# Substitutions in a helical minibinder against a bacterial MmcQ/YjbR protein

The surface that this binder covered was a patch of strands and loops, with aromatic and aliphatic side chains in the middle and lysines and arginines around the rim. It belongs to a bacterial protein of the MmcQ/YjbR family, predicted to bind DNA. All structures and binding outcomes here were computed, and none was measured.

Target sequence: MTRDSGSSRSDPSGDPNTEQPSADDPLVRLRALCTALPEVTERPSHGEPTWFVRDRKVFVMYADHHHDDRLGFWAAAPEGVQQLLVEAEPGGFYRPPYVGHRGWLGVYLDVDVDWDRVAEIVTDAYRQIAPKRLVAELDRRESESRQDREVGTQ

Starting binder, 88 residues: SIAELERILWDLEYLIYDLIYLLRKTKDPEARRRIRKLLKEALDEYIYYFYEYFRYRWRNGDDDDDEDAEREYRQFERAMREYYRYLQ

Co-folded model of the target and the binder:
Amino acid sequence: MTRDSGSSRSDPSGDPNTEQPSADDPLVRLRALCTALPEVTERPSHGEPTWFVRDRKVFVMYADHHHDDRLGFWAAAPEGVQQLLVEAEPGGFYRPPYVGHRGWLGVYLDVDVDWDRVAEIVTDAYRQIAPKRLVAELDRRESESRQDREVGTQ
Amino acid sequence: SIAELERILWDLEYLIYDLIYLLRKTKDPEARRRIRKLLKEALDEYIYYFYEYFRYRWRNGDDDDDEDAEREYRQFERAMREYYRYLQ
């Protein structure tokens, strides 16, 4: 009996949204989202990768060992968002320890993750923490990116 | 530096949370008294460094921090009210 199901990275059927060899590691993906934002630095805090605005304030913290068997991250969030998401989508969101009383949002990464949504959550965390000048810089970058996509041709 | 104050405050948040968690799980009256004393000391340090942080910002900050500072102060006041209930 022959088995011919193969998986290979060398020649998958080519796809238009082909992704580069993105790491399967959620940490690598989260780091990329955080470090793309203006003046973000990374250093460990309490044994976890942690991202800071201007090397001062934490806005995102990776959370691997604070929940047995769970992987996620904690992010600053706008007022009321933690309660809303935890009540509506408890399979994806939780109230984190240590900072949950401040309205921070816990986000699970050991599930089927919507990374576009994670990008929005990370950006919103940045807006909560960063000074107005940096938020305005971010808004300008996003406006320019949107204009470039609308002008760009296929 | 202000970054050092922010790190101290972040670490004190962790300590205070751990002390409250320990207090909730401890039944022995003598142990509870000792934990409350440590919690009181941690809260006193947090308050001291929070006002040092605010004084530094007020003296050296610019106008683009005003709304963030007010939000931080409200969060601080809410947290302190909650934490002090455990000293009762």
């Amino acid at each position: 009996m022959t088995r011919d199901s193969g998986s290979s990275r060398s020649d998958p059927s080519g796809d238009p949204n082909t992704e580069q060899p993105s790491a399967d590691d959620p940490l690598v993906r989260l780091r990329a989202l955080c470090t793309a934002l203006p003046e973000v630095t990374e250093r460990p805090s309490h044994g976890e990768p942690t991202w800071f605005v201007r090397d001062r304030k934490v806005f995102v913290m990776y959370a691997d060992h604070h929940h047995d068997d769970r992987l996620g991250f904690w992010a600053a969030a706008p007022e009321g968002v933690q309660q809303l998401l935890v009540e509506a989508e408890p399979g994806g969101f939780y109230r984190p320890p240590y900072v949950g009383h401040r309205g921070w949002l816990g986000v699970y990464l050991d599930v089927d993750v919507d990374w576009d949504r994670v990008a929005e959550i990370v950006t919103d965390a940045y807006r909560q923490i960063a000074p107005k000048r940096l938020v305005a810089e971010l808004d300008r970058r996003e406006s320019e990116s949107r204009q470039d996509r609308e002008v760009g041709t296929q | 530096s202000i970054a050092e104050l922010e790190r101290i405050l972040w670490d004190l948040e962790y300590l205070i949370y751990d002390l409250i968690y320990l207090l909730r799980k401890t039944k022995d009256p003598e142990a509870r008294r000792r934990i409350r004393k440590l919690l009181k000391e941690a809260l006193d340090e947090y308050i001291y460094y929070f006002y040092e942080y605010f004084r530094y910002r007020w003296r050296n900050g610019d106008d683009d921090d005003d709304e963030d500072a007010e939000r931080e102060y409200r969060q601080f006041e809410r947290a302190m009210r909650e934490y002090y209930r455990y000293l009762q």

The binder laid the first of its three helices across the patch, while its third helix and the preceding loop offered acidic side chains to the rim. Each design was made from the current lead, initially this starting binder, and compared with it.

## I2Q and Y17F

In helix 1, I2 had rested against target R56, and Y17 against target P97 and Y98. With I2Q and Y17F, the predicted association seemed to deteriorate. No reliable pose emerged, so I could not tell whether the polar glutamine or the missing hydroxyl was responsible.

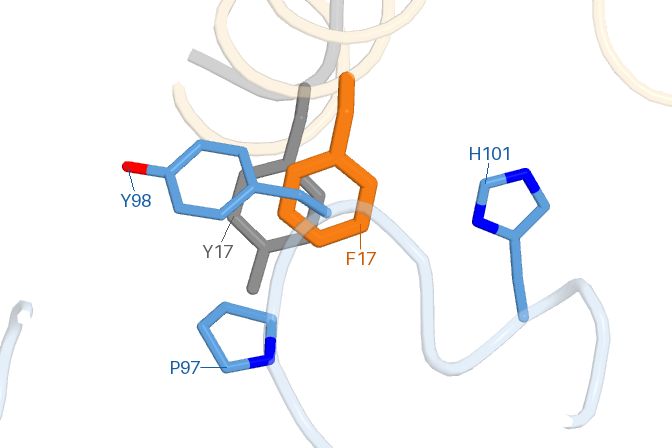
Y17F beside target P97, Y98 and H101, with the old side chain gray, the new one orange and target residues blue. Each close-up shows one of several predicted models, with close polar atoms joined by dashes; only those that persist from model to model count as bonds in the text.

## Y14I and D64N

Binder Y14 had sat among target H46, M61, W74 and Y98, and loop residue D64 had paired with target R133. Carrying Y14I and D64N, the modelled complex appeared less stable than the current lead. Its geometry was uncertain. A branched isoleucine may fit poorly where a flat ring had been, although a charge was removed too.

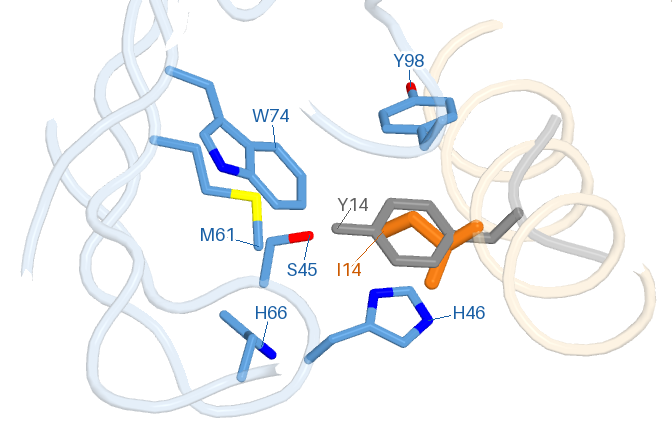
Y14I with target H46, M61, W74 and Y98.

## W10M and D64L

Binder W10 had hydrogen-bonded to target S45 and lain against V58, V99 and W104, while D64 held its salt bridge to R133. When W10M and D64L were tried, predicted binding held about steady. Methionine kept only V99, and leucine made no lasting contact. Binder D63 took over R133 and touched P131, suggesting that the acidic loop could cover for a lost aspartate. The starting binder remained the lead.

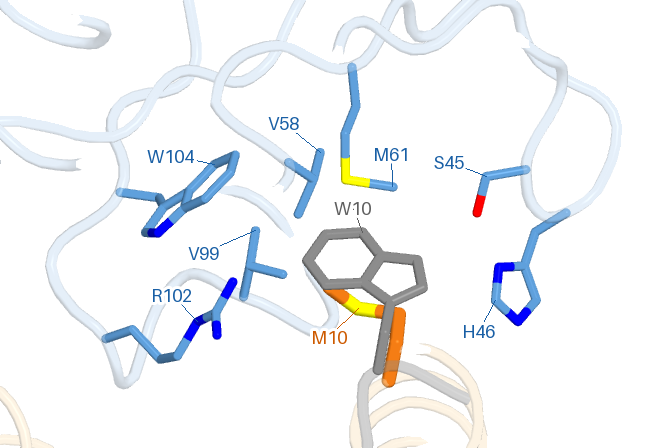
W10M with target S45, V58, V99 and W104.

## Y14S and Y17H

These binder tyrosines had flanked target Y98, with Y14 also reaching H46, M61 and W74, and Y17 reaching P97. With Y14S and Y17H, the computed association seemed to deteriorate sharply. The binder could not be placed with confidence. Both substitutions gave up nonpolar surface, a plausible cause.

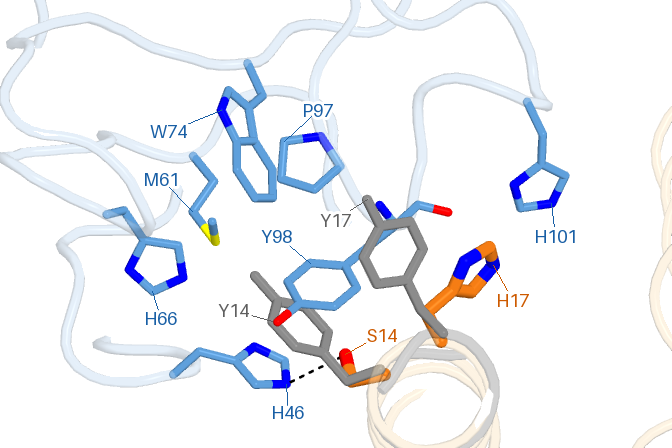
Y14S and Y17H with target H46, M61, W74, P97 and Y98.

## A3D and D62L

Binder A3 had grazed target D55 and R56, and loop residue D62 had no persistent partner. Carrying A3D and D62L, the predicted complex appeared less stable than the current lead. D3 lay near target D55, and I suspect repulsion, though it was not tested alone. L62 found no partner, and new contacts from binder D64 and D65 to target K132 apparently did not compensate.

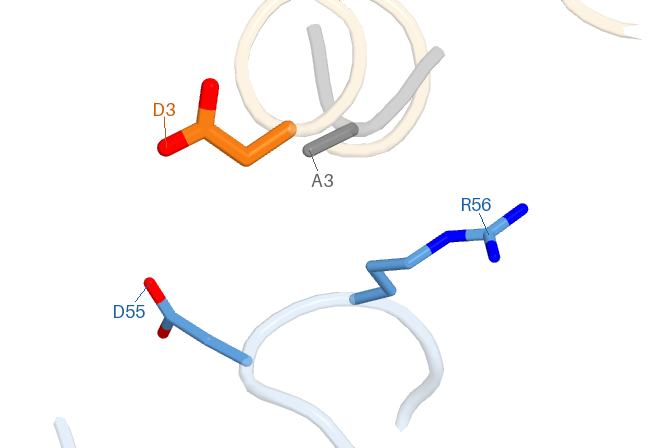
A3D beside target D55 and R56.

## D11E and E13Q

Binder D11 had hydrogen-bonded to target H46, while E13 only brushed Y98, H101 and R102. On trying D11E and E13Q, binding stayed about level in the model. The longer E11 kept the bond and leaned against H46, and Q13 hydrogen-bonded to R102. These conservative substitutions seemed to preserve the polar pairing, and neither was kept.

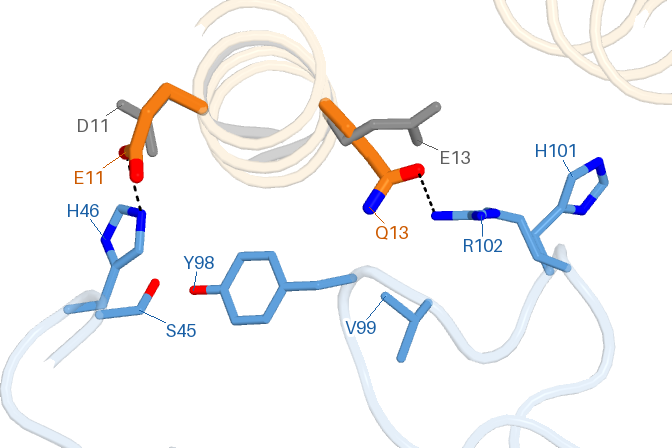
D11E and E13Q with target H46, Y98, H101 and R102.

## A79D

Binder A79, in helix 3, had made only glancing contact with target H101. With A79D, the predicted association seemed to improve, and this became the current lead. The aspartate only skirted H101 and R102, so direct contacts explained little. A negative charge near the arginine may have helped.

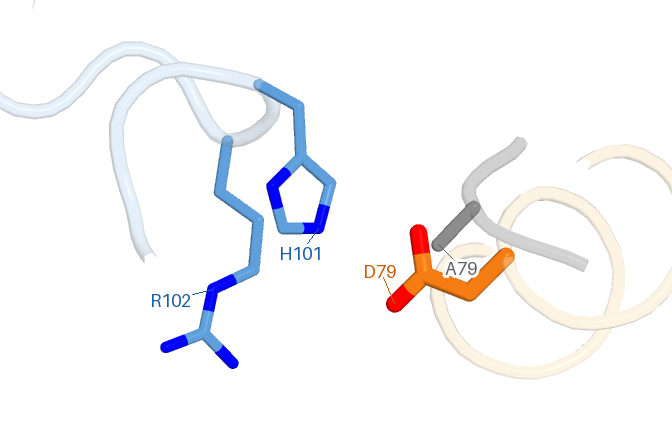
A79D beside target H101 and R102.

## E72F

Binder E72, also in helix 3, had formed a salt bridge with target K57. Carrying E72F, the modelled complex appeared far less stable than the current lead. No dependable pose remained. This lone substitution suggested that the lysine needed its counter-charge, or that a bulky ring did not fit there.

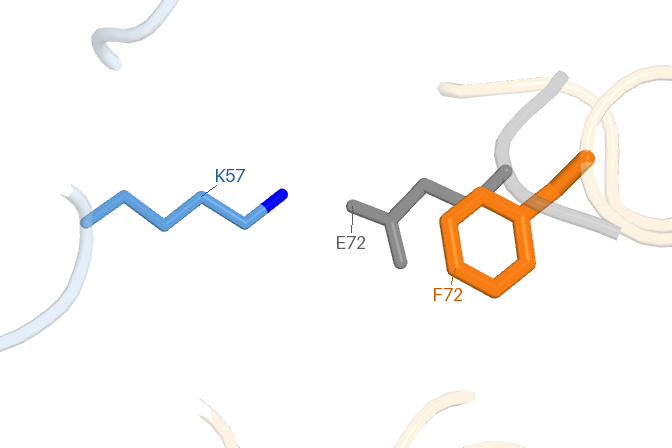
E72F beside target K57.

## Y14H

In the current lead, binder Y14 lay against target H46, M61 and Y98 and hydrogen-bonded to H66. When Y14H was tried, predicted binding dropped steeply. The pose was unresolved, but the loss belonged to this position alone. A ring was apparently not enough, histidine being smaller and more polar than tyrosine.

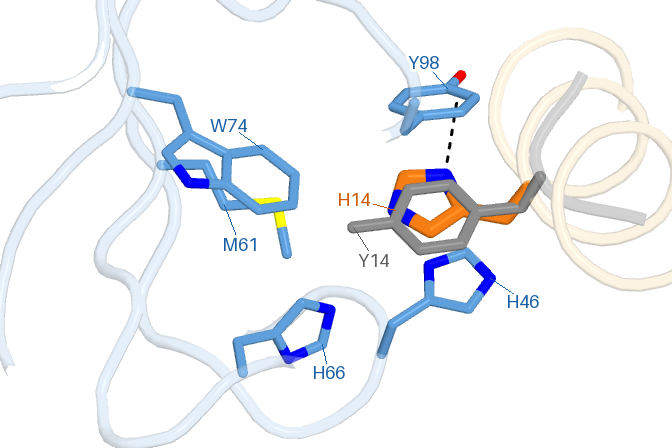
Y14H with target H46, M61, H66, W74 and Y98.

## E13L and Y14R

Binder E13 now formed a salt bridge with target R102, beside Y14 in its pocket at H46, M61 and Y98. With E13L and Y14R, the computed association seemed to deteriorate greatly. There was no trustworthy pose to inspect. Losing the ion pair and putting a charge into a largely nonpolar pocket could each have contributed.

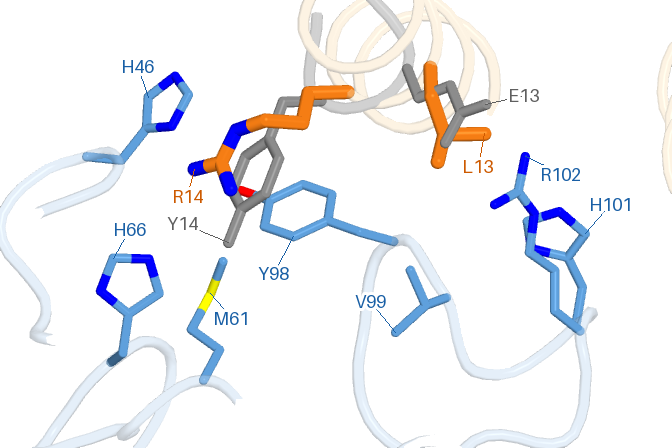
E13L and Y14R with target H46, M61, Y98 and R102.

## Y14F and E82Y

Binder Y14 had its pocket contacts and its bond to target H66, whereas E82 in helix 3 had no regular partner. Carrying Y14F and E82Y, the predicted complex appeared more stable than the current lead, which it replaced. F14 gave up the hydrogen bond and nestled against H46, M61, W74 and Y98. Y82 made no consistent contact, though binder Y83 settled against target H101. The pocket seemed to want a large hydrophobic ring more than a hydroxyl, but the gain belonged to the pair.

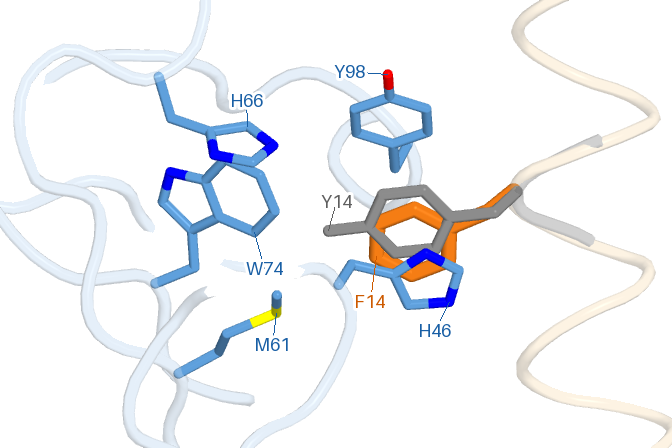
Y14F with target H46, M61, H66, W74 and Y98.

## F14D and D65Q

Binder F14 had occupied the pocket lined by target H46, M61, W74 and Y98, and loop residue D65 had no settled contact. With F14D and D65Q tried together, binding fell a long way in the model. No convincing pose was found. The aspartate was the likelier cause, since it would leave the pocket underfilled and be costly to strip of water.

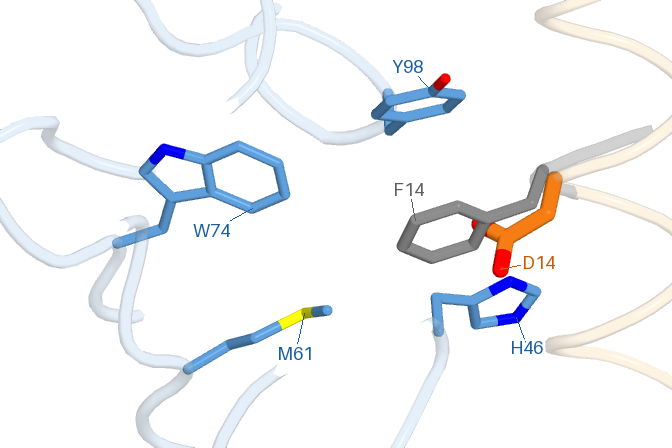
F14D, laid onto the earlier design's pose, with target H46, M61, W74 and Y98.

## A31E and R85K

Neither binder A31 in helix 2 nor R85 in helix 3 had engaged the target consistently. With A31E and R85K, the predicted association seemed to hold. The new side chains made no regular contact either, which probably explained the indifference, and the lead was unchanged.

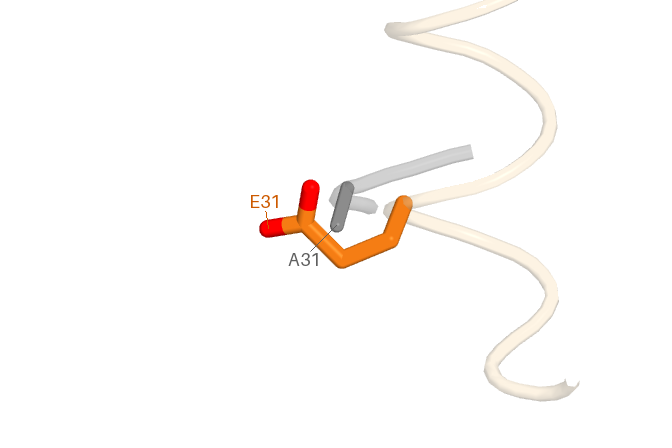
A31E, with no target residue close enough to be drawn.

## A3Q

Binder A3 had lain just within reach of target D55 and R56. Carrying A3Q, the modelled complex appeared more stable than the current lead and took its place. Glutamine rested against R56, probably offering reach without the charge that aspartate had brought near D55. Elsewhere, binder D68 met target P131 and the K132 backbone, R71 bonded to the Q128 backbone, and R7 no longer sat close to target R43. Some of the benefit may therefore have been indirect.

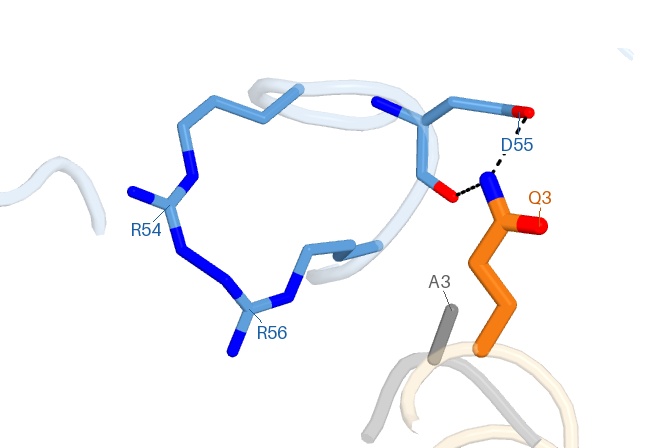
A3Q beside target R54, D55 and R56.

## E6D and Y17M

Binder E6 had lain against target R56 and K57, forming salt bridges with both, and Y17 had covered P97 and Y98. When E6D and Y17M were tried, predicted binding rose, and both were carried forward. D6 kept the same partners, while M17 touched Y98 and H101. Binder Y21 gained packing and a backbone hydrogen bond at target Y98, and Y53 bonded to target R56. Binder R71, Q75 and D79 lost contacts with Q128, R102 and H101, respectively. Flexible methionine may have let Y21 approach, but neither substitution was tested alone.

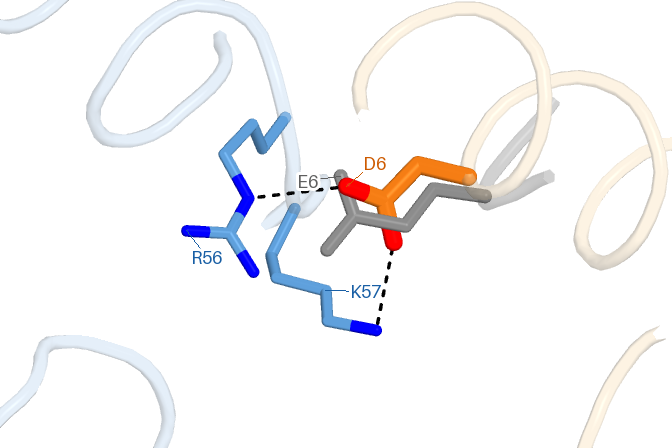
E6D beside target R56 and K57.

## D6A

Binder D6 had been salt-bridged to target R56 and K57. With D6A, the computed association seemed to hold. Alanine retained only a touch on R56, and binder Y53 lost its hydrogen bonds to both residues. The contacts did not explain why this cost so little. The lead kept its aspartate.

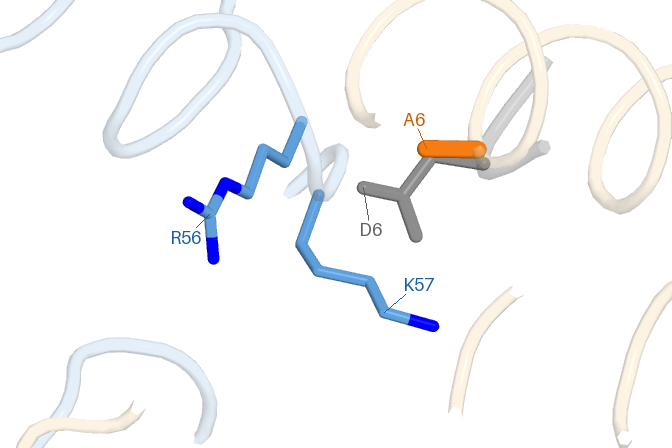
D6A beside target R56 and K57.

## What the target wanted

The best design carried A3Q, E6D, Y14F, Y17M, A79D and E82Y. It had a confidently modelled interface and was predicted to bind far better than the start.

Its sequence: SIQELDRILWDLEFLIMDLIYLLRKTKDPEARRRIRKLLKEALDEYIYYFYEYFRYRWRNGDDDDDEDAEREYRQFERDMRYYYRYLQ

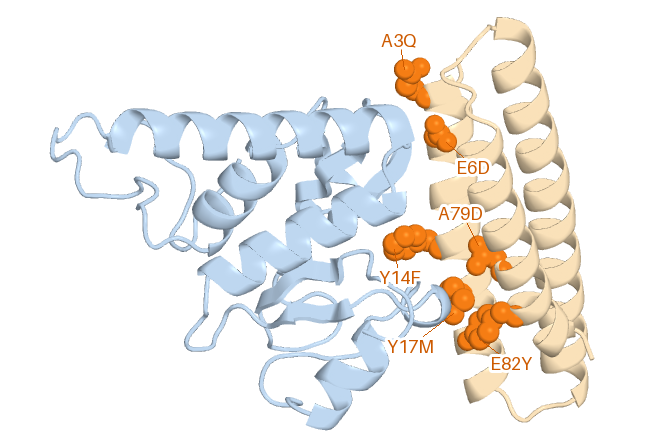
The whole final complex, with the target pale blue, the binder pale orange and side chains that differ from the start as orange spheres.

The predictions favored a large, mostly nonpolar aromatic ring at binder position 14, against target H46, M61, W74 and Y98. Binder M17, D18 and Y21 extended the cover over Y98, and Y82 and Y83 both met target H101 in the best design. Binder W10 lay on target V58 and V99, although methionine had been tolerated there.

At the rim, the predictions favored acids facing the target's basic residues, most clearly binder E72 at K57 and D79 near R102, where it ultimately formed a salt bridge, as did E13. The charges at binder positions 6 and 64 seemed dispensable, and position 3 did best with neutral glutamine. The predictions argued against small, branched, polar or charged replacements at position 14, a hydrophobic ring in place of E72 and, less certainly, an acid beside target D55.